# Designing a minibinder against Ribonuclease VapC

An arginine juts from a helix of Ribonuclease VapC, a protein from Betaproteobacteria, with leucines and a glutamate nearby. That mix of charge and grease faces our starting design, a helical minibinder of 80 residues.

Target: MGTSGKRPPSPRTRKTTAVARLWGGLRDGDLVVVDAAPLIYLLDDHPEFAPAFVGLFDLQADGKVQIAISTIAMAEVLAGPFKHGKDVLAKRYEKELANFEVVPVSQEIAVTAARLRASTGLRLPDAIQAATTLEVGAVALVTHDRDFSRLAGLRVILGEPGQHEARN

Starting binder: DDDEEEEIQEYVNEINERIEEFYSNIDEMSLEDLKDFRDWAEENVDELADFDIDSETRRRLGYAFLKVEEKIKLREQAER

Modelled complex:
């Protein structure tokens, strides 16, 4: 039996919650996982791409949303500073990233990532990001990588251009 | 608020019941039944994003969706 014979009344539609909408359509108290690229844009103050994500980080700083990051994303963020011999910068970035919930790659996440990679063809680091999002029960994965848009069953937020600039 | 909370809890209860039924029956489900569950799960993942639902329910539904997608793919491969 694939579906119930009678569906209960639906919860309220998105229209009734429009007043509570925040950056990316998030609600107060939502948890998201953030990929390495938005983190790099924020930490480097990237002039072109940081504006698309700054609204999210402002909400996190205000305590309105929660951000989790995989240790894979942390590794990706820190690789740049280490590559350029900037150990002091790398330590500062690590400290700033530790203000988020840092999620190690557990056995459960690794197994889930393997399943995702087998079914979707995602590269392993990307599969780990998606698996982390599922494992922590986040409402969405925040990324700049359009390859994640192929995932059915996982909400992906690619950024919201102009939100920071359109102050009312 | 109390009305919204009751509606959300009723919805969560039905999601969890449907997921439990899926796992209990997965090996006996036809390909069409699997696809029906996949479509239901996908619709409800989108709907869950708009409600204040606990993270464990989101996690369970996400895993169920992944599982049914895997099962469908294997069944379709076996038909070749």
């Amino acid at each position: 039996m694939g579906t119930s014979g009678k569906r209960p009344p639906s919860p309220r539609t998105r229209k009734t919650t429009a007043v509570a909408r925040l950056w990316g359509g998030l609600r107060d108290g939502d948890l998201v996982v953030v990929d390495a690229a938005p983190l790099i844009y924020l930490l480097d103050d990237h002039p072109e791409f940081a504006p698309a994500f700054v609204g999210l980080f402002d909400l996190q700083a205000d305590g309105k949303v929660q951000i989790a990051i995989s240790t894979i994303a942390m590794a990706e963020v820190l690789a740049g500073p280490f590559k350029h011999g900037k150990d002091v910068l790398a330590k500062r970035y690590e400290k700033e990233l530790a203000n988020f919930e840092v999620v190690p790659v557990s056995q459960e996440i690794a197994v889930t990532a393997a399943r995702l990679r087998a079914s979707t063809g995602l590269r392993l680091p990307d599969a780990i990001q998606a698996a982390t999002t599922l494992e922590v029960g986040a409402v969405a994965l925040v990324t700049h990588d359009r390859d994640f848009s192929r995932l059915a069953g996982l909400r992906v937020i690619l950024g919201e251009p102009g939100q920071h600039e359109a102050r009312n | 608020d109390d009305d919204e909370e009751e509606e959300i809890q009723e919805y969560v209860n039905e999601i969890n019941e449907r997921i439990e039924e899926f796992y209990s029956n997965i090996d006996e489900m036809s390909l069409e039944d699997l696809k029906d569950f996949r479509d239901w799960a996908e619709e409800n993942v989108d709907e869950l994003a708009d409600f204040d639902i606990d993270s464990e329910t989101r996690r369970r539904l996400g895993y169920a969706f992944l599982k049914v997608e895997e099962k469908i793919k294997l069944r379709e491969q076996a038909e070749r």

The binder's third helix lies across this patch, while its second reaches the target's N-terminal stretch. Every structure and binding change here is a computer prediction, not an observation. Each round makes substitutions in the working design, the best binder so far.

## Round 1: F51→A + L66→Y

If these were the only changes, would binding stay the same?

Result: No, it is predicted to fall.

The binder's loop residue F51 rests on target P11, and its L66, on helix 3, meets target L116. Alanine removes a hydrophobic ring and tyrosine may crowd the leucine contact, but the variant has no reliable pose to check.

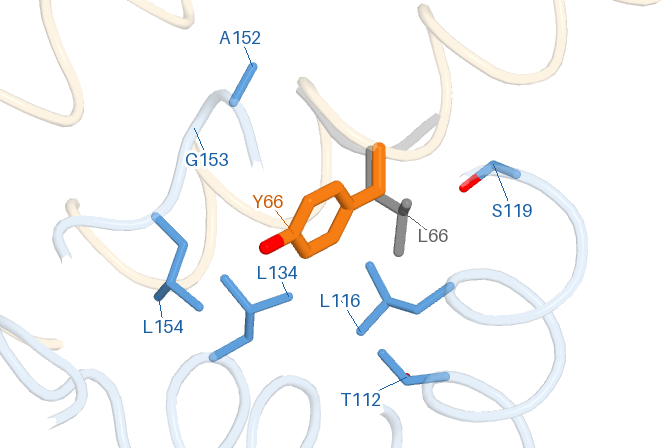
L66→Y, overlaid on the earlier pose near target T112, L116 and S119, with the old side chain gray, the new one orange and target residues blue. In every panel, a dashed line is a polar contact in that particular model; the description keeps to bonds found in a majority of the models.

## Round 2: D52→P + R59→K

Suppose the working design acquires this pair: which way does binding move?

Result: Upward, the model says.

On helix 3, K59 keeps arginine's packing and salt bridge with target E135. Loop position 52 only grazes target R27 either way. Proline may stiffen the loop, and the pose shifts, but these contacts don't explain the gain. Both substitutions carry forward.

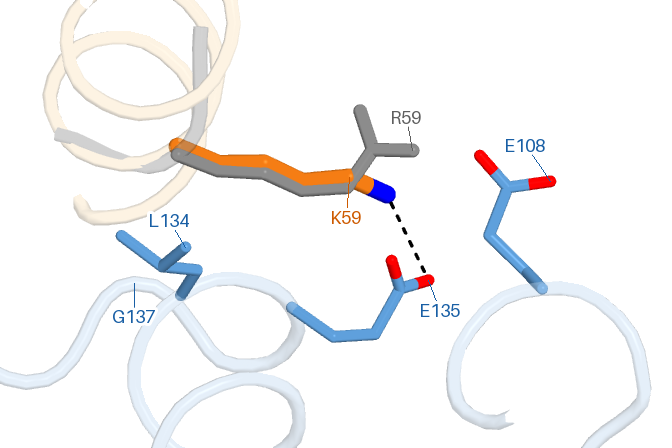
R59→K beside target E108, L134 and E135.

## Round 3: D36→N + F51→N

Good or bad for binding?

Result: Neither, by prediction, so the working design stands.

On helix 2, position 36 goes from no stable contact to brushing target R7. Position 51 trades packing on target R14 for a backbone hydrogen bond to R27. As the pose shifts, binder W40 settles on R7, so gains may offset losses.

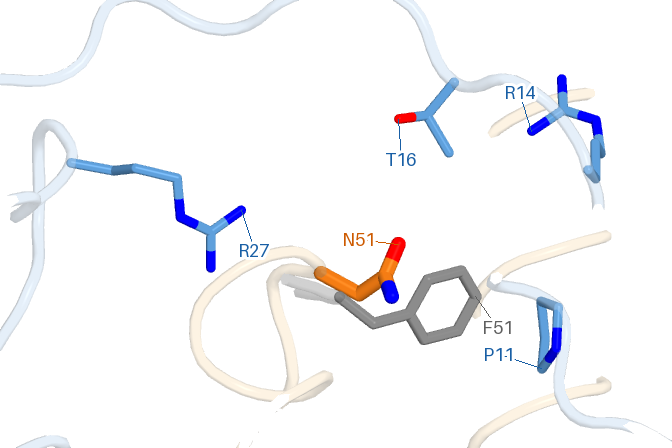
F51→N among target P11, R14, T16 and R27.

## Round 4: E4→Y + S55→N

With only these differences, does binding hold steady?

Result: Yes, it is expected to, and neither is kept.

Binder E4, on helix 1, skims target K15, T16 and T17, whereas tyrosine lies against R14. On helix 3, N55 meets target G137 as serine does. Binder Y63 also gains packing on E135, yet the added contact brings no clear benefit.

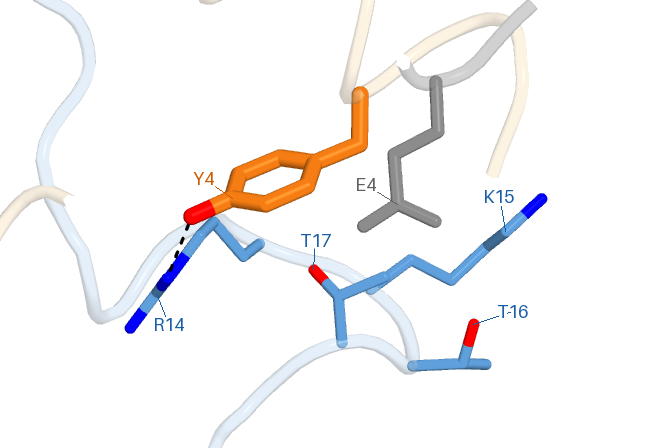
E4→Y near target R14, K15, T16 and T17.

## Round 5: F51→I + F65→H

Where would these substitutions take binding?

Result: Most likely upward, and both join the working design.

Isoleucine keeps position 51 hydrophobic but contacts target P11 instead of R14. On helix 3, histidine's smaller ring covers target A152 and G153 as phenylalanine does. Helix 2 gains packing, with W40 on target R7, E42 on A152 and V45 on L154. The smaller side chains may let it sit closer.

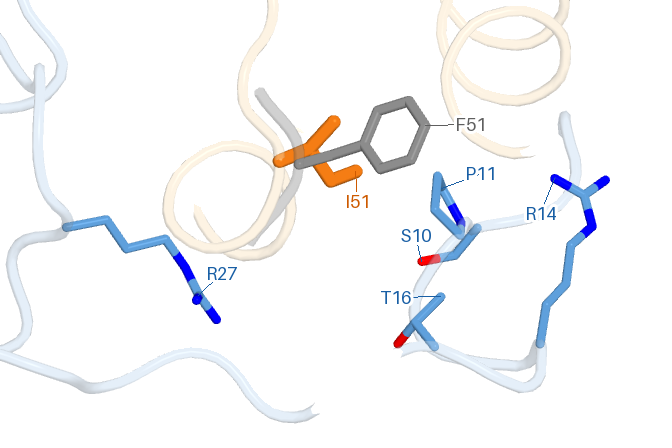
F51→I near target P11, R14 and R27.

## Round 6: R58→Q + E70→R

Does this pair help or hurt?

Result: It hurts predicted binding badly.

Both positions lie on helix 3, where R58 lies against target G137 and V139, and E70 forms a salt bridge with target R115. The model cannot place the variant with confidence. Glutamine offers less reach, and arginine at 70 would face another positive charge.

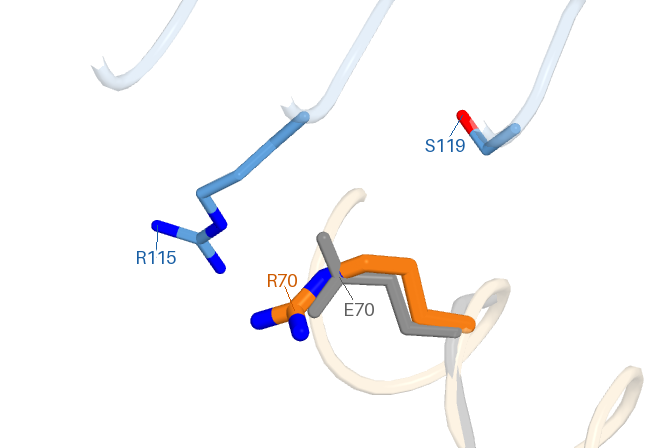
E70→R, overlaid on the earlier pose beside target R115 and S119.

## Round 7: L66→F + E70→K

Would binding be unchanged by these alone?

Result: No, computed binding drops sharply.

Binder L66 nestles against target R115 and L116, next to the E70 salt bridge. Lysine reverses that charge, and phenylalanine may be too bulky, as tyrosine may be in round 1. With no dependable pose, both explanations remain inferences.

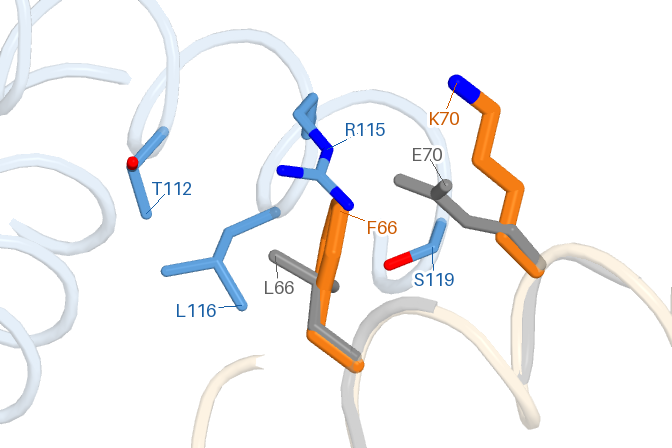
L66→F + E70→K, overlaid on the earlier pose near target R115 and L116.

## Round 8: W40→S + E70→H

In which direction does this pair push binding?

Result: Far downward, according to the model.

Serine loses the binder tryptophan's packing on target R7 and P8. The binder adopts a different pose, with H70 against target L134 and hydrogen-bonded to the A138 backbone. These contacts apparently cannot replace the tryptophan and the R115 salt bridge.

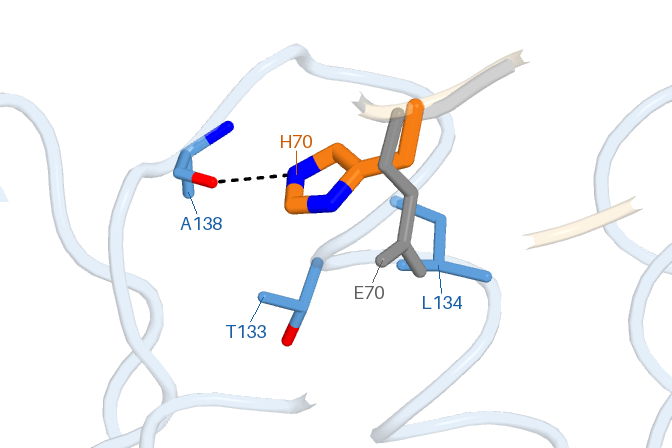
E70→H near target T133, L134 and A138, with the old binder overlaid on the new pose.

## Round 9: Y11→L + S55→D

Good or bad for the interaction?

Result: Bad, in the prediction.

Binder Y11, on helix 1, leans on target P11, a contact leucine fails to hold. D55 only skirts target L31, V136 and G137, an uncharged patch that may suit a carboxylate poorly. Binder E14 and W40 also lose their packing on target P8 and R7.

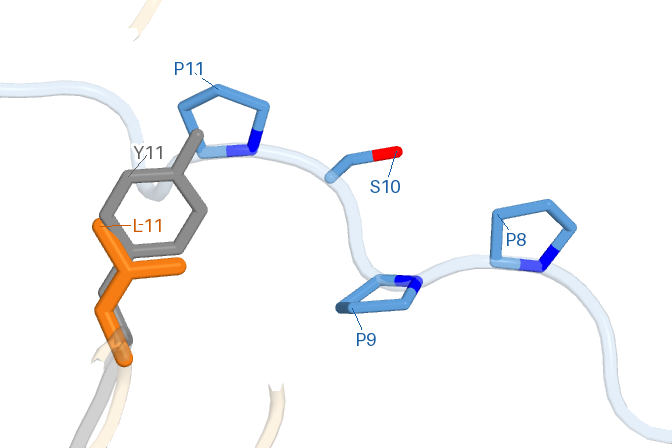
Y11→L beside target P8, P9, S10 and P11.

## Round 10: E7→W + K67→I

If nothing else changes, does binding stay level?

Result: No, a large loss is predicted.

On helix 1, W7 turns a glancing contact with target R14 into packing on P11 and R14. On helix 3, I67 presses on target R115, which lysine only brushes. But the pose shifts, and binder Y11, E14 and W40 lose their hold on the N-terminal stretch. The new bulk may displace existing contacts.

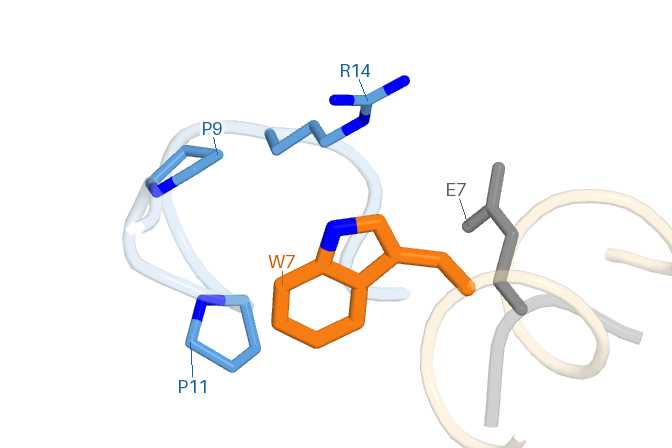
E7→W near target P9, P11 and R14.

## Round 11: E14→Y + E70→R

Given this pair, where does binding go?

Result: Steeply down, by the model's estimate.

Tyrosine replaces a helix 1 glutamate that rests on target P8, and arginine again removes the partner of target R115. No trustworthy pose emerges. A repeat loss with a different companion substitution points toward E70→R.

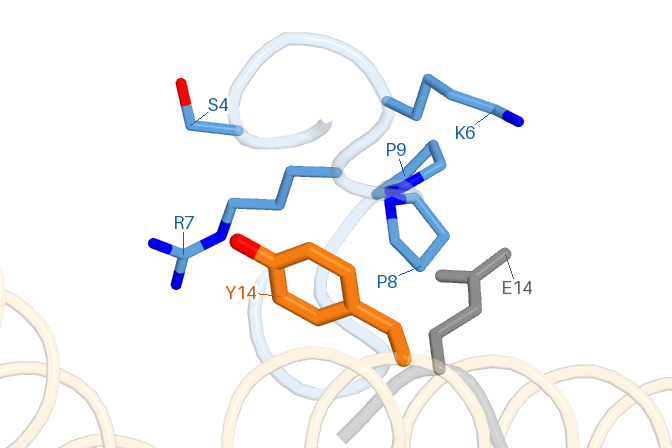
E14→Y near target K6, R7 and P8.

## Round 12: Y63→K + K73→Q

Are these good or bad for binding?

Result: Good, the model predicts, and both are kept.

On helix 3, Y63 hydrogen-bonds to target T112 and E135, while lysine forms salt bridges with E108 and E135. Q73 moves a backbone hydrogen bond from target A118 to S119 and packs there too.

In the shifted pose, binder K59 also reaches E108 and I51 meets R14. Better charge pairing may outweigh the N-terminal contacts lost by binder E14, W40 and E43, and R58's new proximity to target R27.

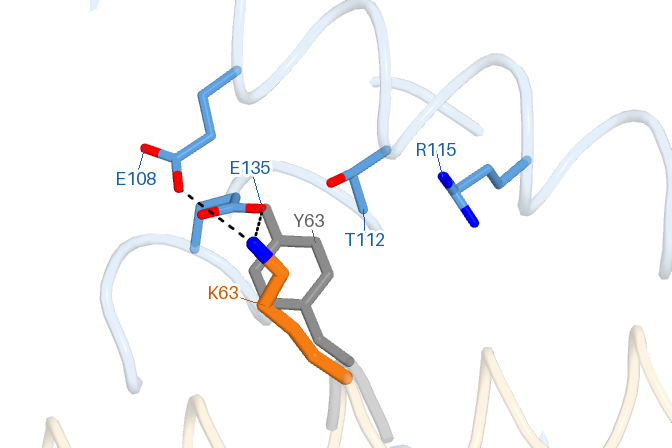
Y63→K among target E108, T112, R115 and E135.

## Round 13: R58→W + K67→A

Would binding remain the same with just these?

Result: No, it is expected to weaken.

W58 still covers target G137 and V139, and A67 has no lasting contact. Both remove a positive charge near a target arginine, R27 and R115 respectively. That looks helpful, so the contacts leave this loss unexplained.

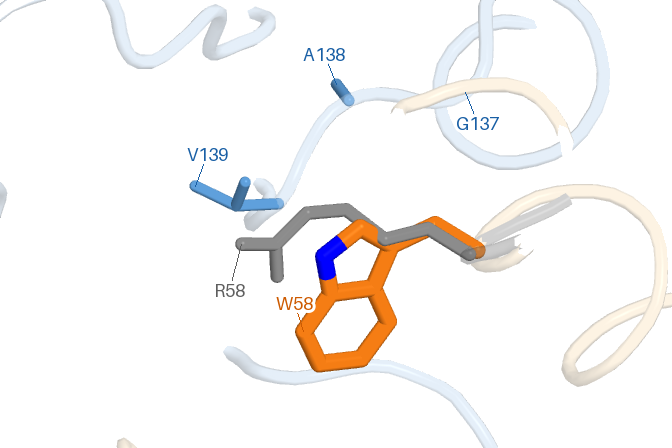
R58→W against target G137, A138 and V139.

## Round 14: A49→T + E70→Y

Which way would binding shift with these in place?

Result: Predicted binding falls a long way.

Binder A49, on helix 2, tucks against target R155 and makes backbone hydrogen bonds to R21 and R27. Branched threonine may fit poorly there, and tyrosine cannot supply a salt bridge to R115. The variant's pose is too uncertain to say more.

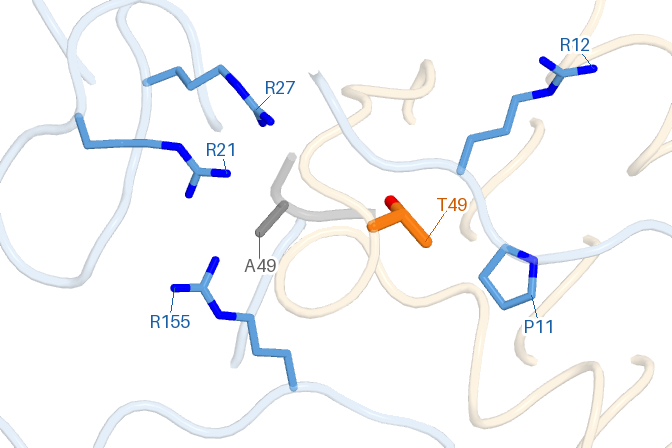
A49→T, overlaid on the earlier pose near target R21, R27 and R155.

## Round 15: E42→K + K59→R

Help or harm?

Result: Harm, as modelled.

K42 loses the glutamate's packing on target A152, while R59 preserves the salt bridges to E108 and E135. The pose shifts: binder I51 moves from R14 to P11, H65 gains a hydrogen bond to the G153 backbone, and A49 loses its bond to R21. Position 42 is the more visible suspect, though neither change is isolated.

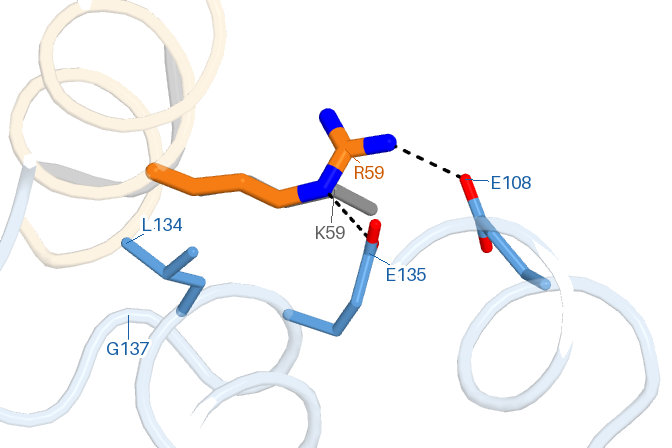
K59→R beside target E108, L134 and E135.

## Round 16: V45→Q + L48→D

Does binding stay put if only these change?

Result: No, the model expects a decline.

On helix 2, V45 contacts target G153 and L154, but glutamine keeps only G153. Position 48 goes from grazing target R27 to grazing R21. Binder E47 gains a salt bridge to R155 and a backbone hydrogen bond to R21, while E42 leaves A152. The lost packing probably matters more.

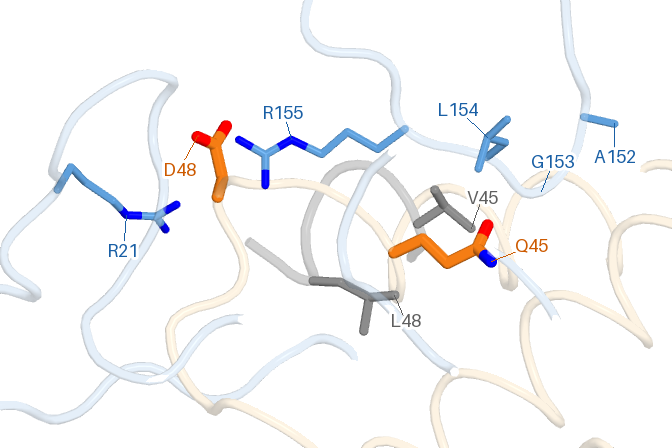
V45→Q + L48→D near target R21, G153, L154 and R155.

## Round 17: E21→D + E47→R

Where does binding head with this pair?

Result: Probably nowhere, so the working design stays.

Binder E21, on helix 1, has only a faint contact with target T3, and E47, on helix 2, rests on P11. Neither replacement holds a contact, and the shifted pose takes binder R58 away from target R27. The lost contacts appear dispensable, or offset by reduced repulsion.

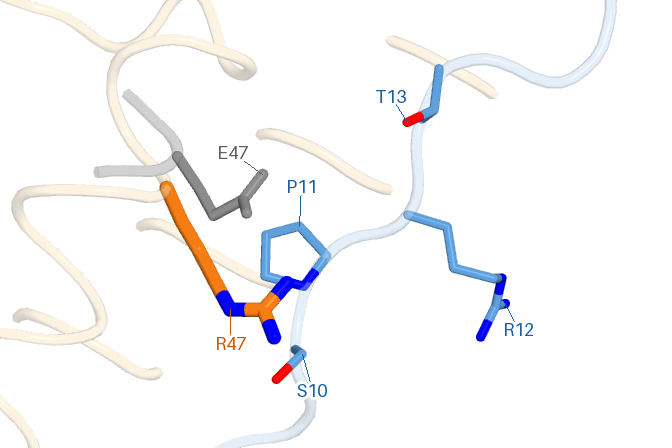
E47→R near target S10, P11 and R12.

## Round 18: L48→M + K63→L

Is this pair good or bad for binding?

Result: Good, by prediction, and both are adopted.

M48 loses leucine's slight contact with target R27. L63 gives up the salt bridges to E108 and E135 and packs on target L134. The pose shifts, costing binder A49 its bond to R21 and I51 its contact with R14. Burying leucine against leucine may be worth more than exposed salt bridges, though methionine could contribute.

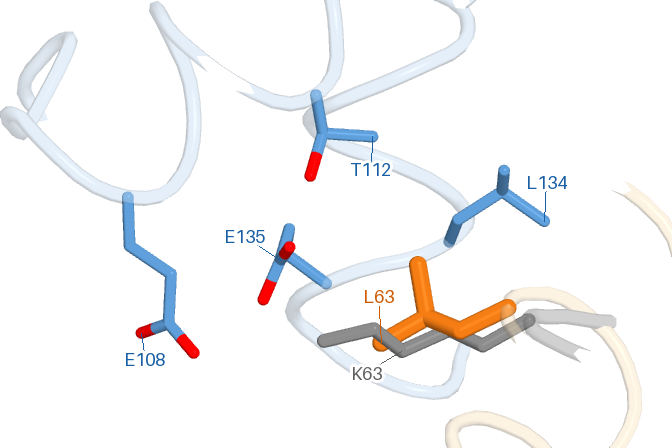
K63→L among target E108, T112, L134 and E135.

## The finished design

The best design is the one from round 18, carrying L48→M + F51→I + D52→P + R59→K + Y63→L + F65→H + K73→Q. It is predicted to bind far better than the start, with a confidently modelled interface.

Final binder: DDDEEEEIQEYVNEINERIEEFYSNIDEMSLEDLKDFRDWAEENVDEMADIPIDSETRKRLGLAHLKVEEKIQLREQAER

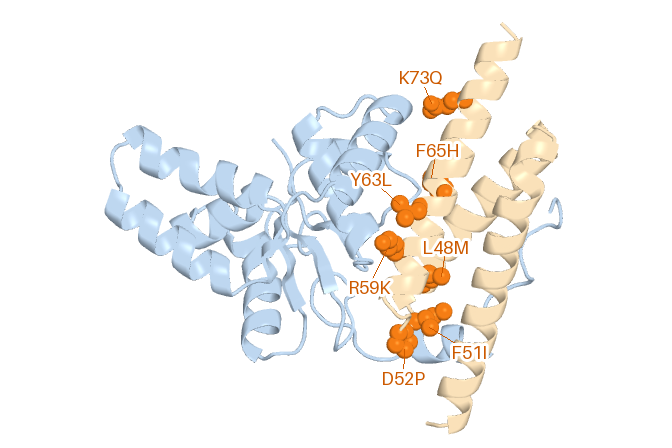
The final complex, with the target pale blue, the binder pale orange and side chains that differ from the start as orange spheres.

## What this target wants

Above all, the predictions favor glutamate at binder position 70, facing target R115. Every variant replacing it fares far worse, although each carries a second substitution.

Along the rest of helix 3, they favor leucine at 66 against target R115 and L116, leucine at 63 against L134, and lysine at 59 paired with E135. Binder H65 covers target A152 and G153, S55 and R58 lie on the G137 loop, and Q73 hydrogen-bonds to the S119 backbone.

On helix 2, the favored arrangement has E42 against target A152, hydrophobic V45 against L154, small A49 against R155, and acidic D50 paired with R21.

The predictions argue against losing the acid at 70 and, more tentatively, against aromatic rings at 58 or 66, lysine at 42, a polar side chain at 45 and an acid at 55. New bulk on helix 1 brings no predicted benefit in the pairs tried.